Interviewer: What is the target?

Designer: An RNA-binding protein from Bacillota, or possibly one domain of it. The site spans strands, loops and parts of helices.

Interviewer: The target sequence is: MVGMLAAAKAGHDKDTLYIIIEETDEYVWLTDGKYRPVAKPKKKNKKHIQIWKKENEALKELRQKLEAKESVRDEEIKRTIKLIKSSQVEE

The starting binder, a nanobody, is: QLQLVESGGGLVQAGGSMRLSCAASGTSDYIPNGWHRQAPGKQRELVAKIIDDEPDYDDSVKGRFTISRDNTKNTVYLQMNSLKVEDTAVYYCAARRTGGYYSYYWGQGTQVTVSS

This is the structural model for those sequences.
């Protein structure tokens, strides 16, 4: 699931978009590169997130870097989320 | 300068036990948190990792291997019990950056050989 886009299903951050940067059997660690930077990601149980299957080139590139354990900065994550949000907003 | 000090490893009989250690030395923003292994002719694969006290194991080692951390020594441990010949590989420590940006650093590797 590393490098996938996710939203919280419920709670205080419901519908906030994150990128998964770490994963264990039950949990994921989420970052938006801003309020939850890569240095302080949010831990969530997998049952409390919804995977979004949207793709763009920025997200594919970011996922490849994460899968290869290459360096990734908050700015790359913020930009990727911003581009995805811009492409889905019509109203 | 970051150095990962890996210890343990060597030759052990099948059914035996071995403990690997990996400590970050020097001034470092990296935390050792996992082990990967590479057998001859195979790709490097995850064995175990531990993130915020949450361990995760490859199915092939569940119930036999235990990963743990000593935060005061910035050290990760892999206790390997009930070793099998199939566990023979070079074991690489992985360390995660704690601040600034996402990054990993790799150890030089430790040979583990399990004889029948």
């Amino acid at each position: 699931m590393v490098g996938m886009l996710a939203a919280a299903k419920a709670g205080h951050d419901k519908d906030t978009l994150y990128i998964i940067i770490e994963e264990t059997d039950e949990y994921v660690w989420l970052t938006d590169g801003k309020y939850r930077p890569v240095a302080k990601p949010k831990k969530k149980n997998k049952k409390h997130i919804q995977i979004w299957k949207k793709e763009n080139e920025a997200l594919k590139e970011l996922r490849q870097k994460l899968e290869a354990k290459e360096s990734v900065r908050d700015e790359e994550i913020k930009r990727t989320i911003k581009l995805i949000k811009s492409s889905q907003v019509e109203e | 300068q970051l150095q990962l000090v890996e210890s343990g490893g060597g030759l052990v009989q099948a059914g035996g036990s071995m403990r690997l250690s990996c400590a970050a030395s020097g001034t470092s923003d990296y935390i050792p948190n996992g082990w990967h292994r590479q057998a001859p002719g195979k790709q490097r694969e995850l064995v175990a990792k531990i993130i915020d006290d949450e361990p995760d194991y490859d199915d092939s080692v569940k119930g036999r291997f235990t990963i743990s951390r000593d935060n005061t020594k910035n050290t990760v441990y892999l206790q390997m019990n009930s070793l099998k010949v199939e566990d023979t590989a070079v074991y690489y420590c992985a360390a995660r950056r704690t601040g600034g940006y996402y990054s990993y650093y790799w150890g030089q590797g430790t040979q583990v050989t399990v004889s029948s």

With each chain numbered sequentially, how do they meet?

Designer: The binder's CDR2 loop lies against target Glu22, Glu23, Thr24 and Trp29, while CDR3 reaches Glu22 and the stretch from Leu66 to Arg73. All structures and binding outcomes here are computed, with no measurements behind them.

Interviewer: What happens in the first trial, with P55R and G100P?

Designer: Binder Pro55 grazes target Thr24, and binder Gly100 brushes target Val38, Ala39 and Asp74. The variant is predicted to bind worse. It has no reliable placement on the target, and the two effects can't be separated.

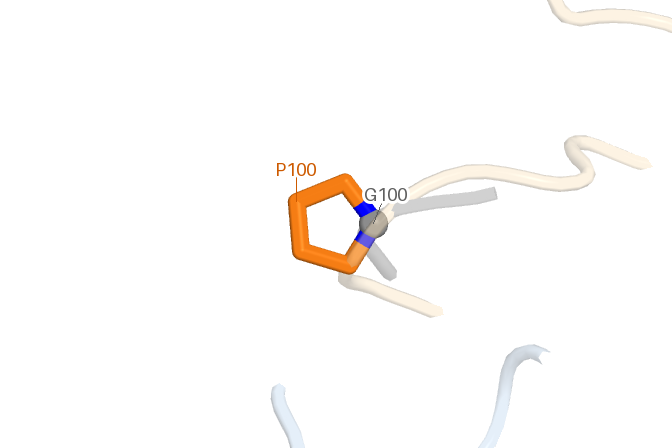
G100P, old residue gray and new orange, with no target residue (blue in close-ups) near enough to draw. In every panel, a dashed line is a polar contact in that particular model; the description keeps to bonds found in a majority of the models.

Interviewer: And G100P alone?

Designer: Replacing that lightly touching glycine is predicted to impair binding greatly, and no clear bound arrangement emerges. Proline restricts the backbone, so it may deny CDR3 a shape that glycine allows.

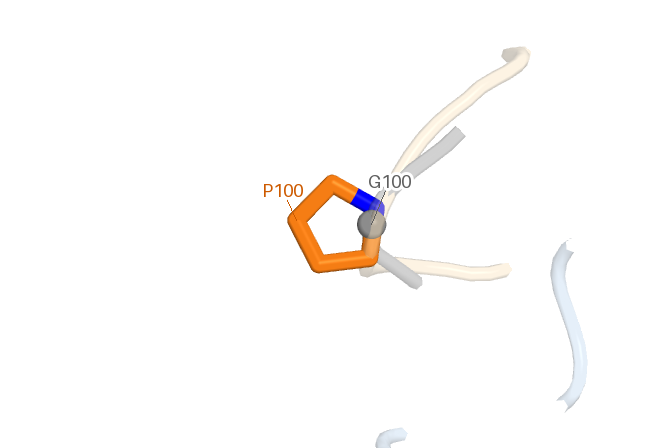
G100P, with no target residue close enough to show.

Interviewer: What about D53G, P55R and D56R?

Designer: In the binder, Asp53 has no lasting contact, while Pro55 skims target Thr24 and Asp56 rests against it. Predicted affinity increases, making this the best design so far. Gly53 stays uninvolved, Arg55 brushes target Thr24 and Asp25, and Arg56 forms salt bridges with target Glu23 and Asp25, despite the target's positive Lys46 nearby. Positive charge probably suits this acidic patch, though the trial isolates no single swap.

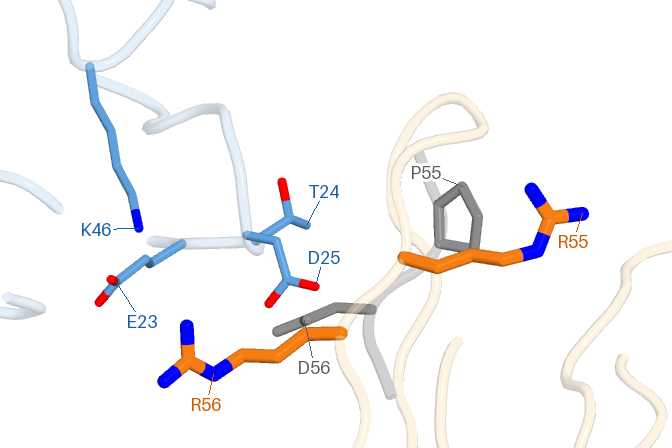
D56R and P55R with target Glu23, Thr24, Asp25 and Lys46.

Interviewer: From that design, what do R55T, R56D and G100P do?

Designer: They replace both arginines at the acidic patch and the glycine near target Val38. The predicted effect is strongly negative. Thr55 keeps a light touch, but Asp56 loses the salt bridges and may be repelled by target Asp25. Binder Tyr102 also loses its hydrogen bond to the backbone of target Leu66, so both loops may suffer.

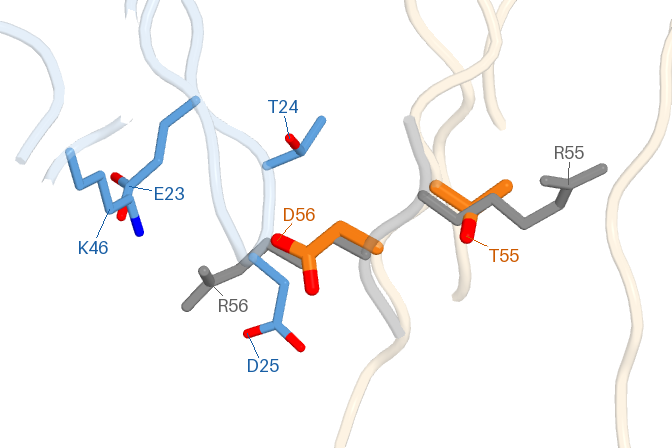
R56D and R55T with target Glu23, Thr24, Asp25 and Lys46.

Interviewer: How about I51L with G100P?

Designer: Binder Ile51 nestles against target Glu22, Thr24 and Trp29, while Gly100 makes only glancing contact. This variant is predicted to bind far worse. Leu51 loses Thr24, and binder Tyr102 again loses its bond to target Leu66. Proline could explain the drop, so leucine's own effect is unknown.

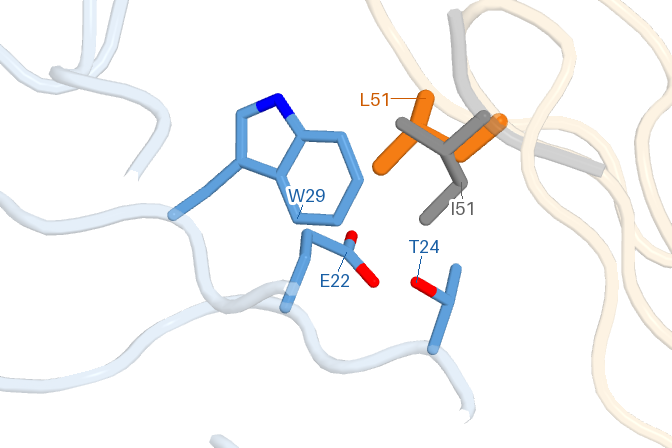
I51L with target Glu22, Thr24 and Trp29.

Interviewer: And G100P with Y101H?

Designer: Binder Tyr101, next to that glycine, lies against target Ser71 and Arg73. Predicted affinity decreases sharply. His101 hydrogen-bonds to Arg73 but leaves Ser71, and binder Tyr102 loses its Leu66 hydrogen bond and its contact with target Lys69 and Glu70. CDR3 seems to sit less snugly.

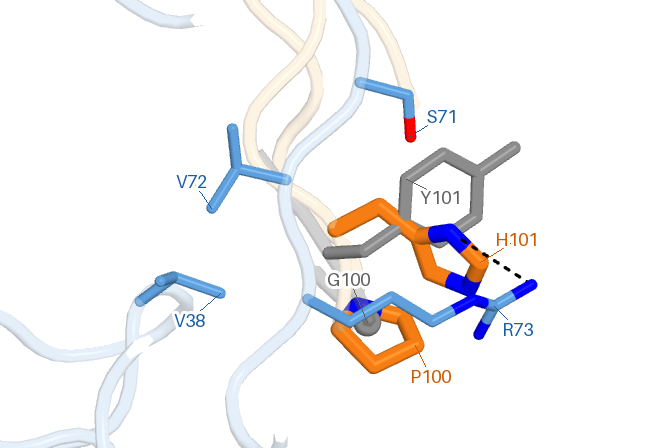
Y101H and G100P with target Val38, Ser71, Val72 and Arg73.

Interviewer: What comes of E54T and Y102F?

Designer: Binder Glu54 touches target Thr24, Tyr27 and Trp29, pairs with Lys43, and sits near the like-charged Glu26. Binder Tyr102 lies among target Val38, Leu66, Lys69, Glu70 and Val72. The pair is predicted to improve binding, and both carry forward. Thr54 gives up the salt bridge but hydrogen-bonds to Thr24. Phe102 keeps most of the packing and a backbone hydrogen bond with Val72, without the bond to Leu66. Binder Asp52 loses its hydrogen bond to target Trp29. Shedding negative charge beside an acidic surface may outweigh these losses.

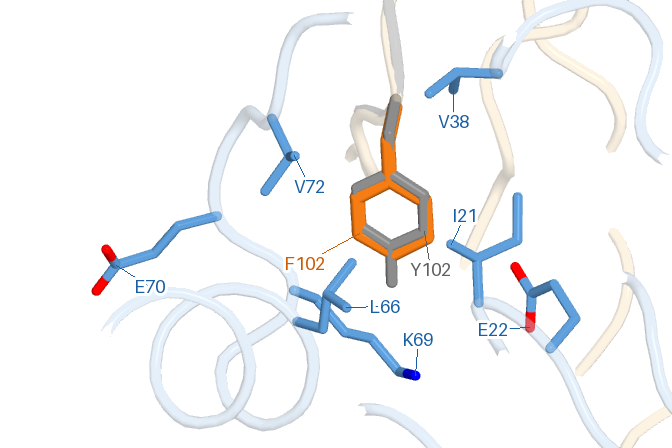
Y102F with target residues including Val38, Leu66, Lys69 and Val72.

Interviewer: What does G100P do in this new setting?

Designer: Binder Gly100 now just reaches target Ala39 and Asp74. The predicted effect is negative. Proline adds only a faint touch on target Val38, so the contacts don't explain it; backbone restriction remains plausible.

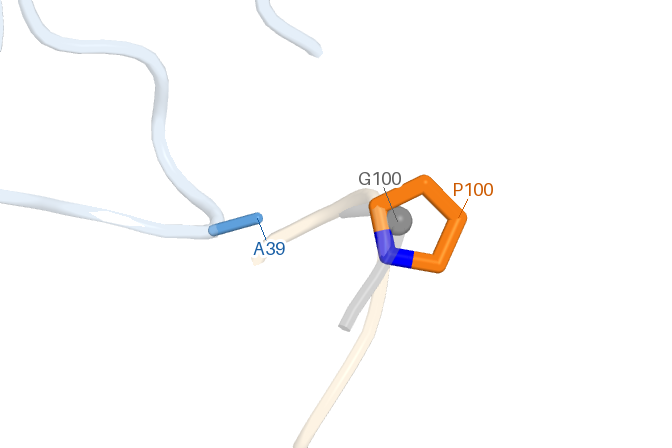
G100P with target Ala39.

Interviewer: And K49N?

Designer: Binder Lys49 hydrogen-bonds to the backbone of target Glu23. The variant is predicted to bind better and becomes the best design so far. Asn49 keeps that bond, binder Asp52 regains its bond to target Trp29, and binder Phe102 reaches target Ile21. Binder Arg56 loses its salt bridge to target Asp25 but also its closeness to Lys46. The shorter, neutral side chain may let the interface settle more comfortably.

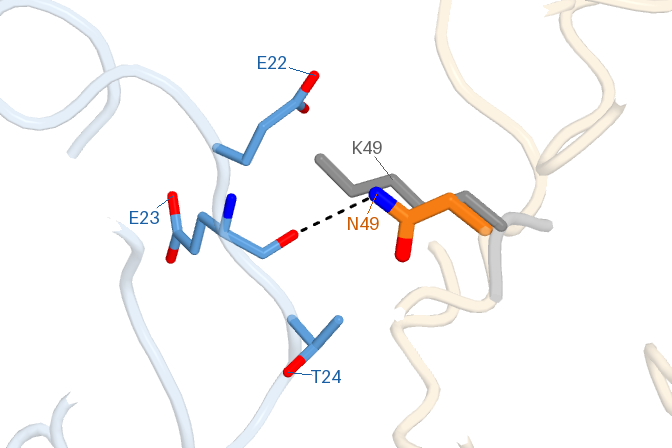
K49N with target Glu22, Glu23 and Thr24.

Interviewer: What about N49Y, R56H and F102H?

Designer: Binder Asn49 and Arg56 both hold target Glu23, and binder Phe102 sits among target Ile21, Leu66, Lys69 and Val72. Predicted affinity decreases steeply, with no dependable complex to inspect. Added bulk at 49, lost charge at 56 and a polar ring at 102 could each contribute.

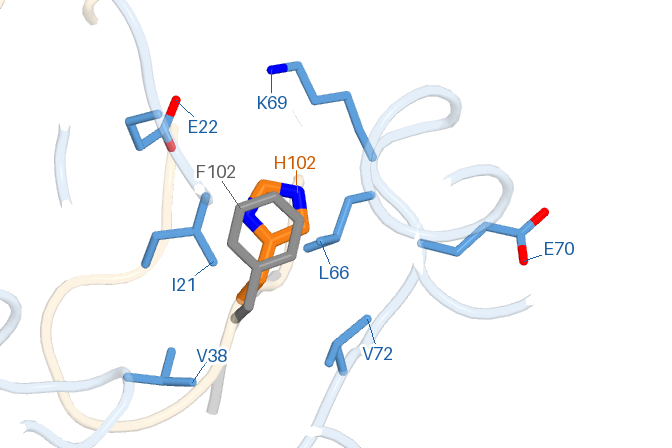
F102H overlaid on the earlier design's pose, with target residues including Ile21, Leu66 and Val72.

Interviewer: And D52L with Y104P?

Designer: Binder Asp52 hydrogen-bonds to target Trp29, while binder Tyr104 bonds to target Glu22 and leans on Lys69. The swaps are predicted to impair binding severely, leaving the placement uncertain. Neither new side chain can make those bonds, and proline may distort CDR3.

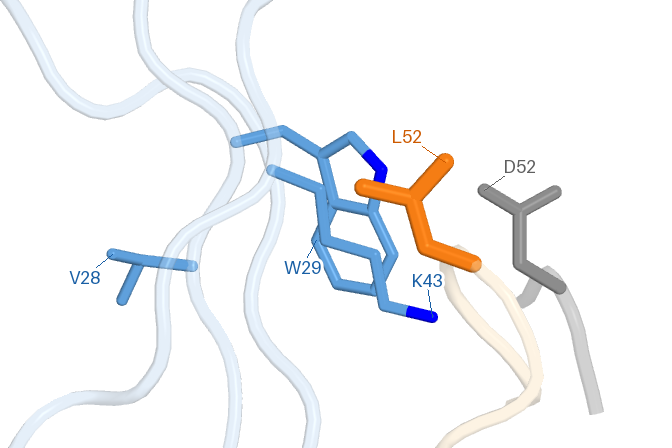
D52L overlaid on the earlier design's pose, with target Val28, Trp29 and Lys43.

Interviewer: How do R56D and F102Y fare?

Designer: The binder's arginine pairs with target Glu23, and its phenylalanine lies by target Leu66 and Val72. The variant is predicted to bind much worse. Its contacts are unresolved, but I suspect repulsion between the aspartate and the acidic patch.

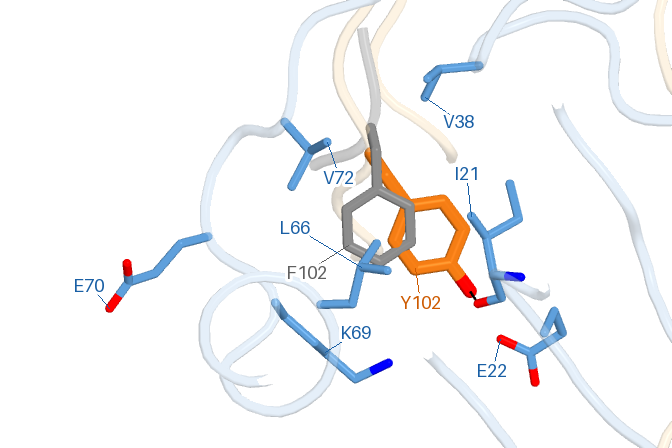
F102Y with target residues including Ile21, Leu66 and Val72.

Interviewer: What about R55T, R56D and Y101G?

Designer: Binder Arg55 shares a backbone hydrogen bond with target Asp25, binder Arg56 pairs with target Glu23, and binder Tyr101 covers target Ser71 and Arg73. The predicted effect is strongly negative, and no clear pose emerges. Reversing a charge and removing a ring may weaken both loops' hold.

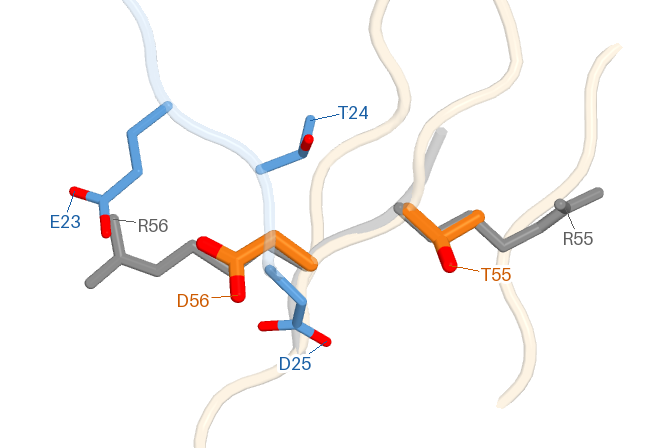
R56D and R55T overlaid on the earlier design's pose, with target Glu23, Thr24 and Asp25.

Interviewer: And F102Y by itself?

Designer: Binder Phe102 contacts target Ile21, Leu66, Lys69 and Val72. Predicted affinity is essentially unchanged, so phenylalanine stays. Tyrosine restores the Leu66 hydrogen bond and adds contact with target Val38 and Glu70, for no evident gain. The ring probably matters more than the hydroxyl, which suggests that E54T drove the gain when paired with Y102F.

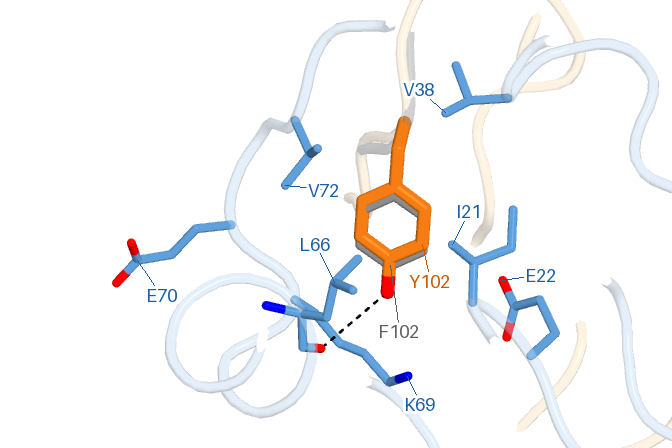
F102Y with target residues including Val38, Leu66 and Glu70.

Interviewer: What if R55T and R56D accompany F102Y?

Designer: The binder's arginines lie along target Glu23 to Asp25, and its ring beside target Leu66. This combination is predicted to bind far worse, with no trustworthy contacts to read. Since F102Y alone is neutral, the arginine swaps are the likelier cause.

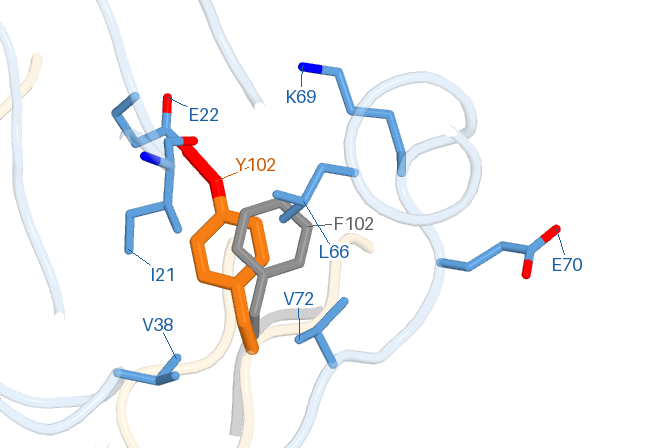
F102Y with target residues including Ile21, Lys69 and Val72.

Interviewer: What does R56N do alone?

Designer: Binder Arg56 has its salt bridge to target Glu23 and rests on Thr24 and Asp25. Predicted affinity decreases greatly, and the binder's position becomes unclear. Asparagine is neutral, so losing arginine's charge or reach seems costly even without repulsion.

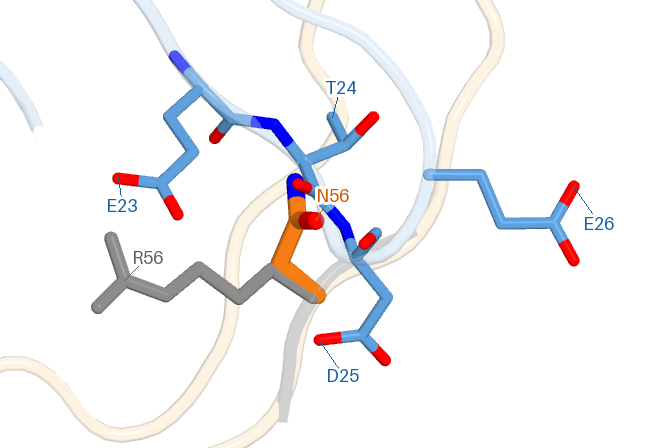
R56N overlaid on the earlier design's pose, with target Glu23, Thr24, Asp25 and Glu26.

Interviewer: And R56D?

Designer: Turning the partner of target Glu23 into an acid is predicted to impair binding heavily. No reliable complex appears. Repulsion probably contributes, although the starting design docks with aspartate here, so the surrounding residues seem to matter too.

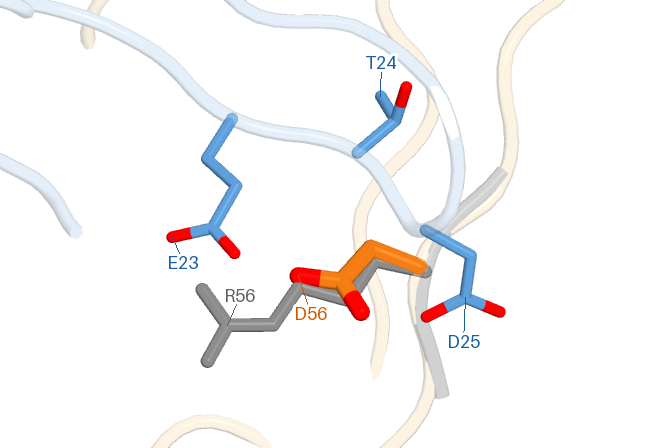
R56D overlaid on the earlier design's pose, with target Glu23, Thr24 and Asp25.

Interviewer: How about R56Y?

Designer: The same salt-bridging arginine gives way to an aromatic ring. The predicted effect is strongly negative, again without a definite pose. Bulk apparently cannot stand in for positive charge.

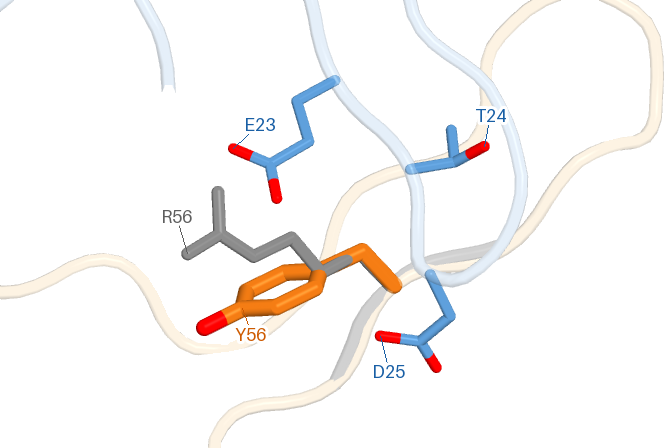
R56Y overlaid on the earlier design's pose, with target Glu23, Thr24 and Asp25.

Interviewer: Which design is best overall?

Designer: The one carrying K49N, D53G, E54T, P55R, D56R and Y102F. It is predicted to bind far better than the start, with a confidently modelled interface. Its sequence is: QLQLVESGGGLVQAGGSMRLSCAASGTSDYIPNGWHRQAPGKQRELVANIIDGTRRYDDSVKGRFTISRDNTKNTVYLQMNSLKVEDTAVYYCAARRTGGYFSYYWGQGTQVTVSS

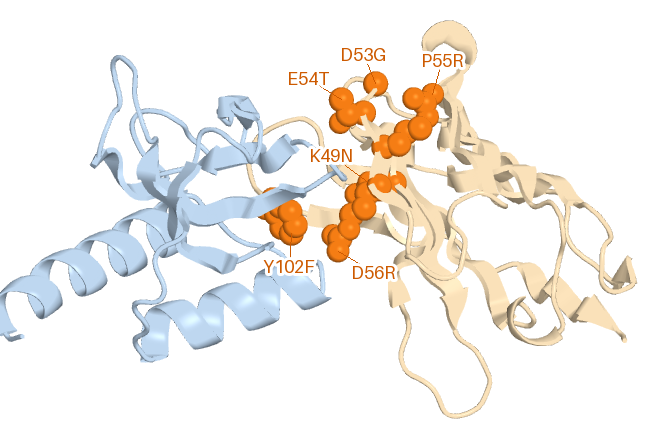
The final complex, target pale blue and binder pale orange, with side chains changed from the start as orange spheres.

Interviewer: So what does this target want from a binder?

Designer: The predictions favor a CDR2 that complements the target's acidic stretch. Binder Arg56, paired with target Glu23, has the clearest support. Small, neutral hydrogen-bonding side chains suit binder position 49 and probably 54. Binder Ile51 and Asp52 meet target Trp29, and binder Arg55 bonds through its backbone to target Asp25, though none is tested alone.

In CDR3, they favor phenylalanine or tyrosine at 102 against target Ile21, Leu66 and Val72. The modelled interface also keeps binder Arg96 and Tyr104 on target Glu22, binder Tyr101 on target Ser71 and Arg73, and framework Trp106 on target Lys69. The clearest things to avoid are proline in place of binder Gly100, and acidic or neutral replacements for binder Arg56.